# Substitutions in a minibinder against a UBC core domain

The target was a UBC core domain-containing protein from sordariomyceta.

Target sequence: MTKHLQRRLLRDITELQQEPYPSVSLHTRDDDLRRACLVLRPEGWMPMHTTVIFVDRYPLVAPQIMMNTVVNHPNVIGSYICASVLNTFEGYTPSYTLKGIAIQMLSFFNS

Starting binder: QYRKYSAEELRRKVEEYYKRRGITKKKIRIYVFKDGSLDLDVDVPGQFPKPFYQLIREIEEEEAQ

Predicted structure:
């Protein structure tokens, strides 16, 4: 893992730990910062458990976020979440942190 | 609502699932929450990630055969 990627991941993780956001929780393990469990609690939904995988080119490329909860939503197909904020070539921008992405995902399910 | 498996049971089932496929190189990460529920991330080098619900479904289908 590159030094820049490690530094960015620590910043993203620390941001959520020090400035928690309602309805978002992040669960990490020390053995690999590139993978995490992100739990979203959008209003009107059961808690949504996701796996976040930060690819080598993060933050230039959006993290892969897979849905682990069975969710009945027209833009959730199995584990795939069809959201522009998760698409590097649409609504994703490297200026998003993980917290920013999570907030956008809450908005996505609340709309 | 129900917690179907303990963390130990889940680890054993996942180990056996990959053993049947000849896959020994993997990292199994089980997250245990305060309410007793679990989450799972299995990192298999060179394989596309498989979500927890799909892995469990496949395991249970194989056990029923």
């Amino acid at each position: 893992m590159t030094k820049h990627l490690q530094r960015r991941l620590l910043r993203d993780i620390t941001e959520l730990q020090q400035e928690p956001y309602p309805s978002v929780s992040l669960h990490t393990r020390d053995d690999d910062l590139r993978r995490a469990c992100l739990v979203l609690r959008p209003e009107g939904w059961m808690p949504m458990h996701t796996t976040v995988i930060f690819v080598d080119r993060y933050p230039l490329v959006a993290p892969q976020i897979m849905m682990n909860t069975v969710v009945n939503h027209p833009n959730v197909i199995g584990s795939y979440i069809c959201a522009s904020v998760l698409n590097t070539f649409e609504g994703y921008t490297p200026s998003y942190t993980l917290k920013g992405i999570a907030i956008q995902m809450l908005s996505f399910f609340n709309s | 609502q129900y917690r179907k498996y303990s963390a130990e049971e889940l680890r054993r089932k996942v180990e056996e699932y990959y053993k049947r496929r000849g896959i020994t190189k993997k990292k199994i990460r089980i997250y245990v929450f305060k309410d007793g529920s679990l989450d799972l991330d299995v990192d298999v080098p060179g394989q596309f990630p498989k979500p927890f619900y799909q892995l469990i479904r496949e395991i249970e289908e194989e056990e029923a055969q």

Structures and binding changes alike came from a model's prediction of each variant's interface, not from measurement.

## Step 1: I30S

When I30S was introduced into the starting design, the first parent, predicted binding declined sharply. Binder Ile30, in the first strand, had hydrogen-bonded through its backbone to target Arg29. Serine retains that backbone, so the contact did not explain the loss; isoleucine may have supported the strand itself.

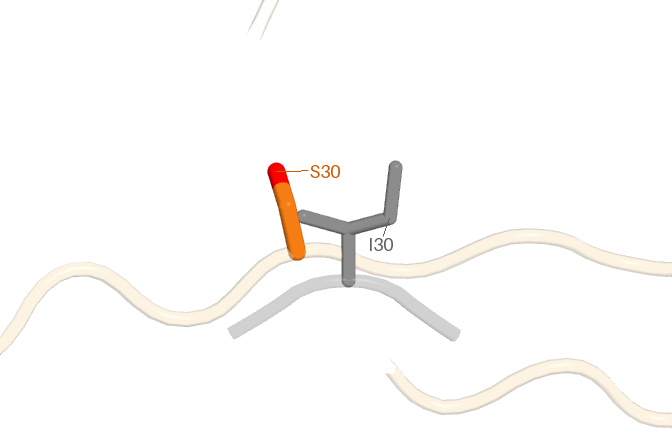
I30S, with the old side chain gray and the new one orange; target residues, blue in other close-ups, are too distant to appear. Dashes in these pictures mark polar contacts in a single prediction; only those that persist from model to model count as bonds in the text.

## Step 2: R29H, D41N, F52L

After R29H, D41N and F52L, the binder was predicted to bind far more loosely. Its Arg29 had formed salt bridges with target Asp31 and Asp32, its Asp41 had paired with target Arg35, and its Phe52 had rested on target Asn68. The variant could not be placed reliably, perhaps because both strands had lost a complementary charge.

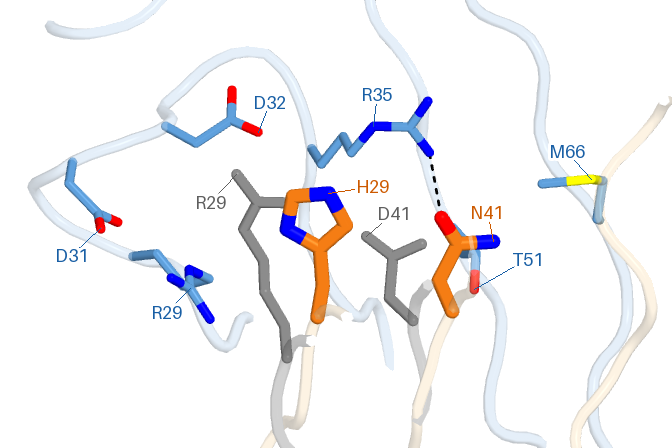
R29H and D41N near target Arg29, Asp31, Asp32 and Arg35.

## Step 3: Y31I, D39E, F52L

Y31I, D39E and F52L amounted to a large predicted impairment. Binder Tyr31 had lain across target His27, Arg29 and Cys37, while binder Asp39, in the second strand, had hydrogen-bonded to target His49. Removing a ring or lengthening the acid could have spoiled the fit, but no dependable complex emerged to examine.

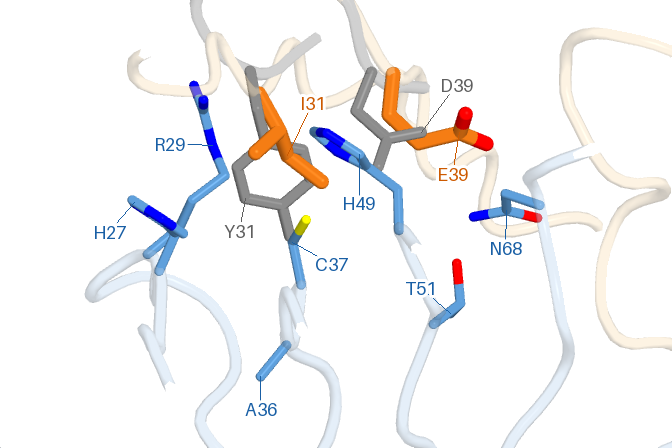
D39E and Y31I overlaid on the parent's pose, near target His27, Cys37 and His49.

## Step 4: Y31A, D43E, P51I, Y53F

The reading on Y31A, D43E, P51I and Y53F was a large loss in predicted affinity. Alanine removed the binder's Tyr31 ring, and phenylalanine lacked the hydroxyl of its Tyr53, which had hydrogen-bonded to the target backbone at Gly78 and Ser79. Binder Asp43 and Pro51 had met target Arg35 and Ser79, respectively. The new pose was uncertain, and no single substitution could be blamed.

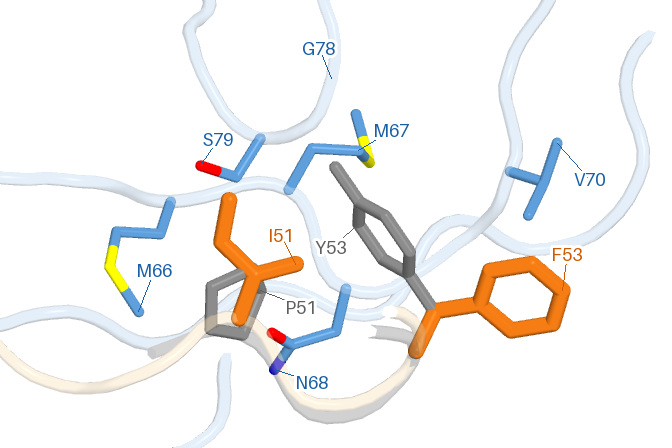
Y53F and P51I overlaid on the parent's pose, near target Asn68, Gly78 and Ser79.

## Step 5: D43E

When D43E alone was introduced, predicted binding improved, and the variant became the parent. The longer second-strand side chain still lay against target Arg35 and near the like charge of target Asp32. Its salt bridge to Arg35 disappeared, as did that between binder Arg29 and target Asp31, so the contacts did not account for the gain.

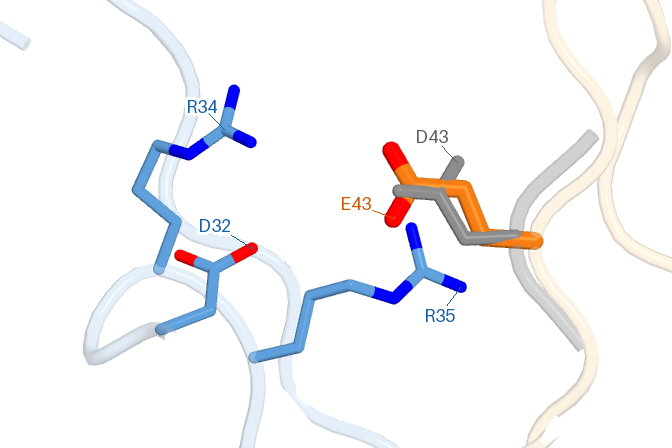
D43E beside target Asp32, Arg34 and Arg35.

## Step 6: Y31F, L40Q, D41E

After Y31F, L40Q and D41E, much looser binding was expected. Binder Tyr31 lost its hydroxyl, and the acid that had met target Arg35 and Thr51 grew longer. Binder Leu40 had only grazed target Asn68, so a polar replacement may instead have disturbed the fold. The model found no convincing placement.

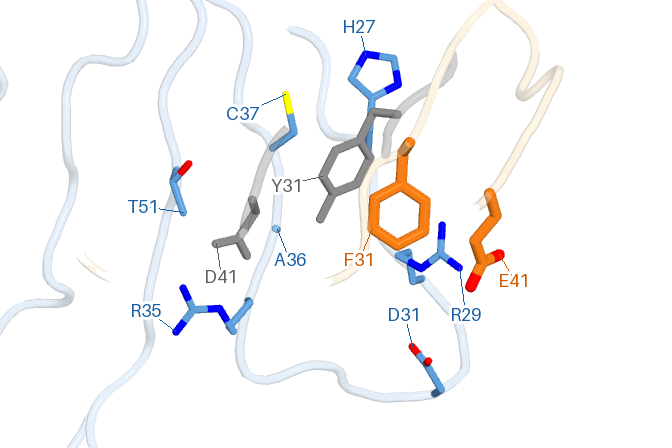
Y31F and D41E overlaid on the parent's pose, near target His27, Arg35 and Thr51.

## Step 7: R29Q, I30Q, Y31F, K50Y

R29Q, I30Q, Y31F and K50Y brought a severe predicted impairment. The first three altered the stretch of strand beside target Arg29 and removed the charge paired with target Asp32; binder Lys50, in a loop, had scarcely reached target Met66. The strand changes seemed the likelier cause, although the variant's position was unresolved.

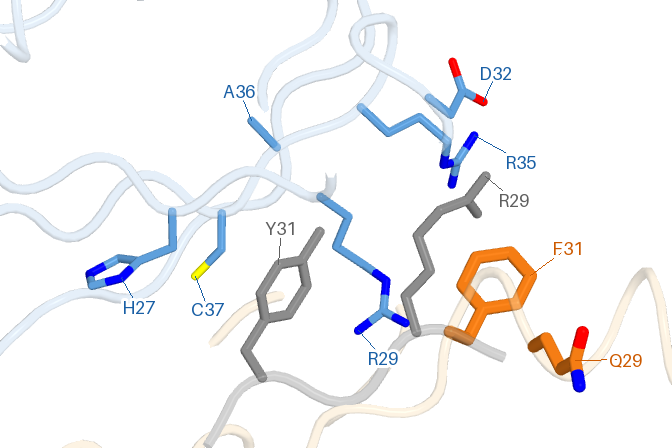
Y31F and R29Q overlaid on the parent's pose, near target His27, Arg29 and Asp32.

## Step 8: K34E, D39N, Y53Q

The reading on K34E, D39N and Y53Q was a large gain in predicted affinity, and all three were carried forward. Binder Asn39 stayed against target Cys37 and His49 but exchanged the His49 hydrogen bond for bonds to target Asn68 and the Thr50 backbone. Gln53, in the binder's second helix, bonded to the target backbone at Met67, Thr69 and Gly78, where tyrosine had bonded to Gly78 and Ser79.

Amides both donate and accept hydrogen bonds, which probably suited this exposed backbone. Binder loop residue 34 made no lasting contact before or after, but this step did not separate the contributions.

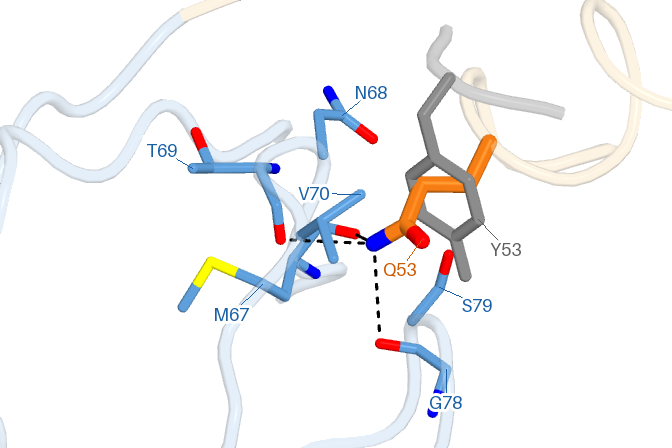
Y53Q among target Met67, Asn68, Thr69, Val70, Gly78 and Ser79.

## Step 9: F33P, S37G, N39D, Q53H

When F33P, S37G, N39D and Q53H entered the new parent, predicted binding fell steeply. Both recently acquired amides were gone, along with binder Phe33, which had covered target His27, Cys37, Val39 and His49. Proline and glycine also tend to destabilize strands, another possible reason that no reliable complex was modelled.

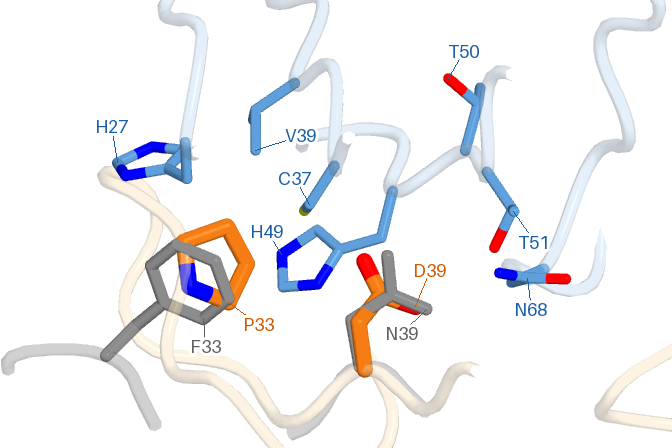
N39D and F33P overlaid on the parent's pose, near target Val39, His49 and Thr50.

## Step 10: Q1N, E16A, Y31W

After Q1N, E16A and Y31W, the binder was predicted to bind as before, and the parent was retained. Binder Trp31 kept tyrosine's packing, reached target Ala36 and bonded to the target's His27 backbone. The binder's terminal Asn1 gained hydrogen bonds to target Pro47 and Thr69, while its helical residue 16 stayed outside the interface. The added contacts brought no net benefit.

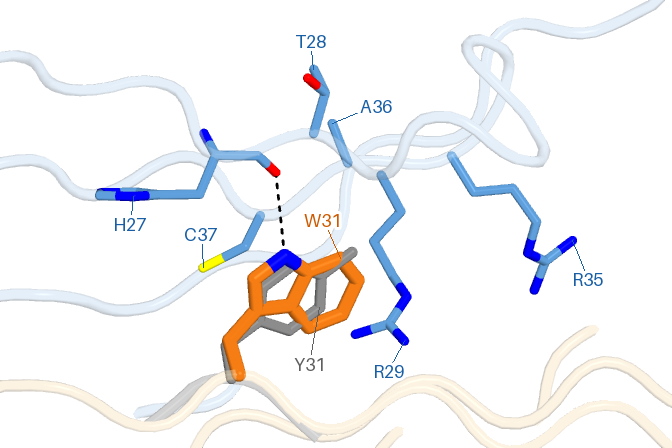
Y31W against target His27, Arg29, Ala36 and Cys37.

## Step 11: Q1N, R29T, E43N, F48E

Q1N, R29T, E43N and F48E gave a predicted improvement, and this variant became the parent. Where binder Gln1 had only leaned on target Pro47, Asn1 hydrogen-bonded to its backbone and to target His49 and Thr69. Binder Thr29 gave up a salt bridge but hydrogen-bonded to target Arg29; binder loop residue 48 made no steady contact.

R29T and E43N removed like charges near target Arg35 and Asp32, respectively, possibly easing repulsion, although binder Lys27 now approached target Arg29. No substitution could be credited alone.

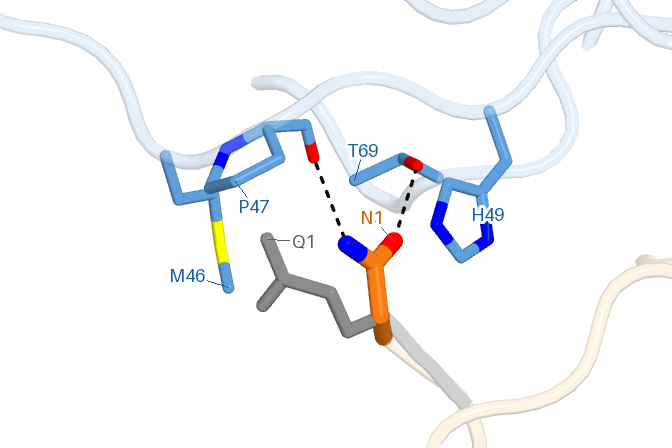
Q1N beside target Met46, Pro47, His49 and Thr69.

## Step 12: F33R, L38V, D41F, P49E

For F33R, L38V, D41F and P49E, the prediction was a large loss in affinity. Charges replaced binder Phe33 and Pro49, which had covered nonpolar surface at target Val39 and at target Ile53 and Met66, respectively. The salt bridge to target Arg35 also became impossible, while binder Leu38 had bonded to target His49 through its backbone. Mismatched polarity was a plausible cause, though no trustworthy pose confirmed it.

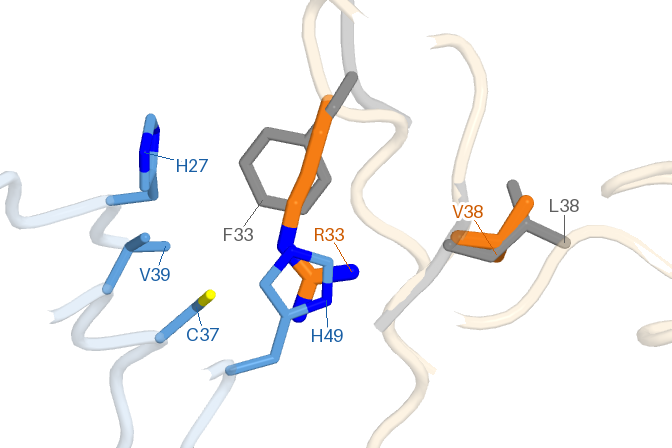
F33R and L38V overlaid on the parent's pose, near target His27, Val39 and His49.

## Step 13: K27I, T29Q, F33N

When K27I, T29Q and F33N were introduced, predicted binding declined sharply. Binder Lys27 and Thr29 had both touched target Arg29, and the altered binder had no well-defined position. Losing the Phe33 ring may again have mattered, since asparagine offers little nonpolar surface.

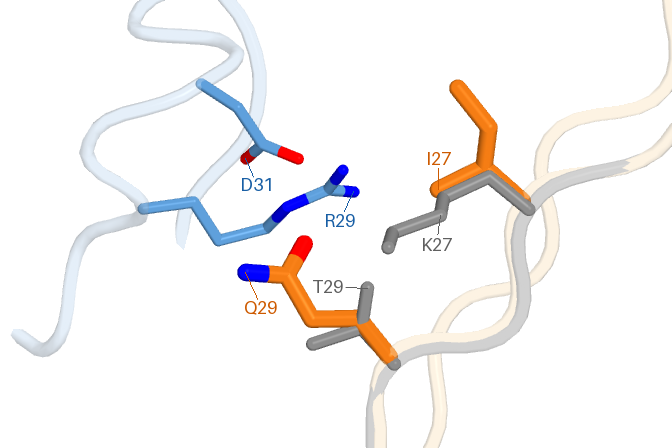
T29Q and K27I overlaid on the parent's pose, near target Arg29 and Asp31.

## Step 14: N1F, Y31N, N43D

After N1F, Y31N and N43D, looser binding was predicted. Binder Phe1 lost asparagine's hydrogen bonds, Asn31 only brushed target His27 and Cys37, and binder Asn39 released the target's Thr50 backbone. A salt bridge from binder Asp43 to target Arg35 apparently did not compensate.

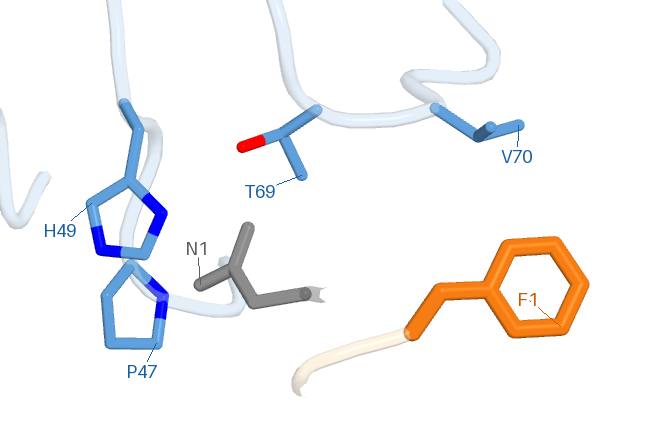
N1F near target Pro47, His49, Thr69 and Val70.

## Step 15: N1A, K27R, N43L

N1A, K27R and N43L were a predicted wash and were not kept. Binder Ala1 still bonded to target Pro47 and Thr69 through its backbone, suggesting that the amide was dispensable. Binder Arg27 paired with target Asp32 but sat near the target's positive Arg29 and Arg35. Binder Leu43 preserved the packing against Arg35.

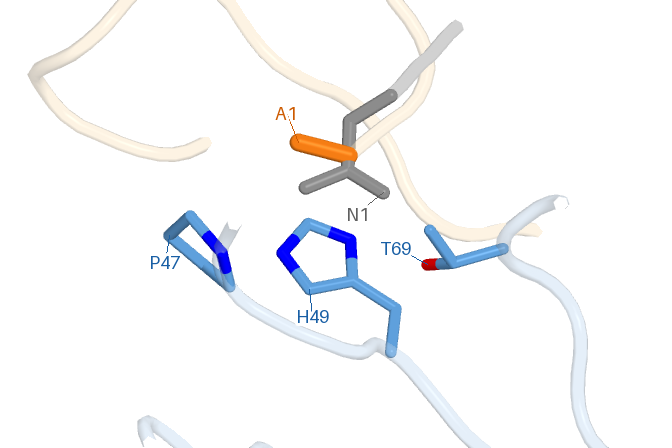
N1A beside target Pro47, His49 and Thr69.

## Step 16: N1D, F33H, S37V

The reading on N1D, F33H and S37V was a loss in predicted affinity. Binder Asp1 rested on target Met46 without the earlier hydrogen bonds, and the binder's smaller, more polar His33 no longer reached target Val39. Either could have contributed; binder residue 37 merely skimmed target His49 in both forms.

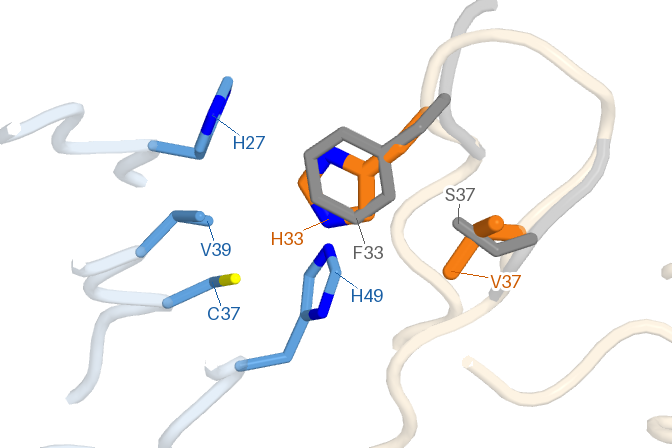
F33H and S37V near target His27, Val39 and His49.

## Step 17: N1L, T29D, Y31K

When N1L, T29D and Y31K were introduced, predicted binding dropped greatly. Binder Leu1 and Asp29 kept some packing but lost their hydrogen bonds. Binder Lys31 left target Cys37 and bonded to the target's Thr28 backbone, and binder Asn39 again released target Thr50. These losses seemingly outweighed a new salt bridge between binder Asp41 and target Arg29.

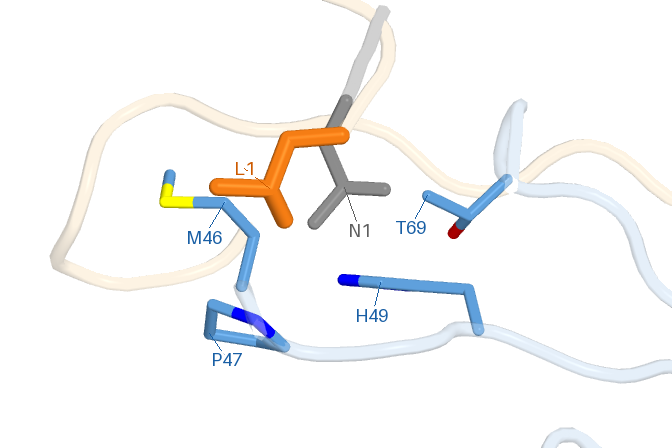
N1L beside target Met46, Pro47, His49 and Thr69.

## Step 18: N43D

After N43D, binding was expected to hold steady, and the parent stayed. Aspartate added a salt bridge to the existing packing on target Arg35, but placed negative charge near target Asp32. Attraction and repulsion may have cancelled.

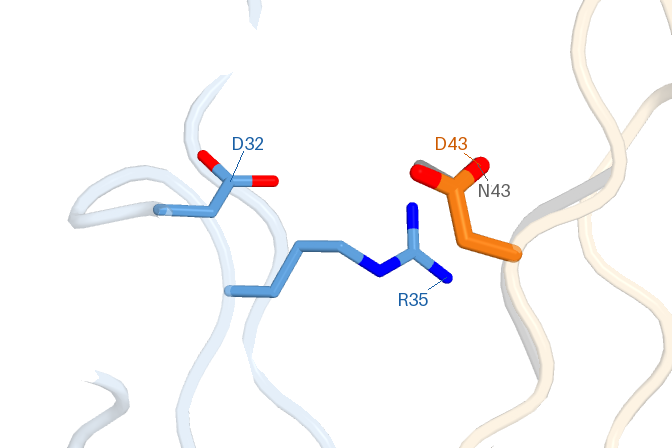
N43D beside target Asp32 and Arg35.

## Step 19: Q53Y

Q53Y produced a predicted impairment and was discarded. Tyrosine bonded to the target's Ser79 backbone but forfeited glutamine's bonds to target Met67, Thr69 and Gly78, and binder Pro51 lost contact with target Met66. This isolated reversal supported a contribution from Gln53, without assigning it the whole gain of step 8.

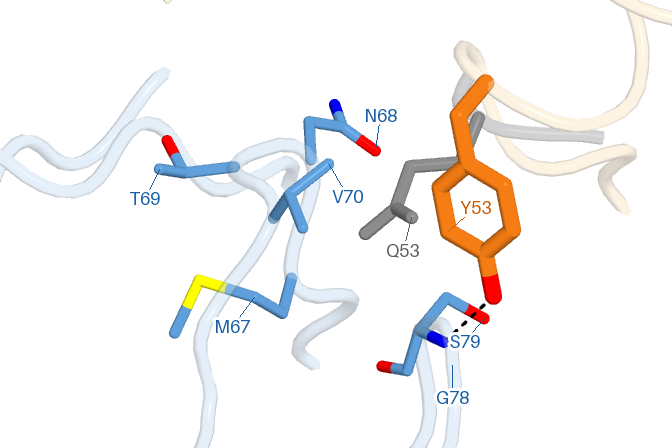
Q53Y among target Met67, Thr69, Gly78 and Ser79.

## What the predictions favored

The best design arose in step 11 and was predicted to bind far better than the start, with a confidently modelled interface. It carried Q1N, R29T, K34E, D39N, D43N, F48E and Y53Q.

Final binder: NYRKYSAEELRRKVEEYYKRRGITKKKITIYVFEDGSLNLDVNVPGQEPKPFQQLIREIEEEEAQ

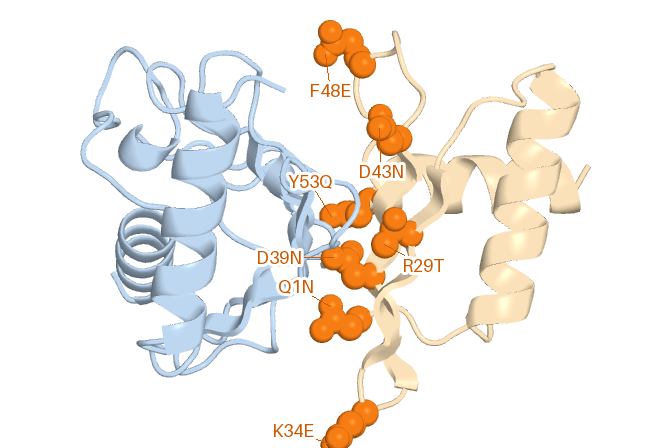
The final complex, with the target pale blue, the binder pale orange and side chains that differ from the start as orange spheres.

The predictions favored neutral amides facing the target's backbone: most clearly Gln53, at target Met67, Thr69 and Gly78, and probably Asn39, at target Thr50. At binder position 1, asparagine or alanine preserved hydrogen bonding, whereas phenylalanine, leucine and aspartate did not.

Aromatic residues appeared to suit the target's sheet, with binder Tyr31 or Trp31 over target His27 and Cys37, and binder Phe33 reaching target Val39. A ring did not guarantee success, since both variants containing Y31F fared poorly. Every improved design also kept binder Ile30, Asp41 opposite target Arg35, and Pro49 against target Ile53 and Met66.

Beside the target's mixed charges, the best design used neutral Thr29 and Asn43, although position 43 also tolerated aspartate and, in combination, leucine. The predictions discouraged serine at 30 and tyrosine at 53 directly. Less certainly, because the evidence came from combined substitutions, they argued against small or strongly polar replacements at 31 and 33, changes to Asp41, and proline or glycine within the binder's strands.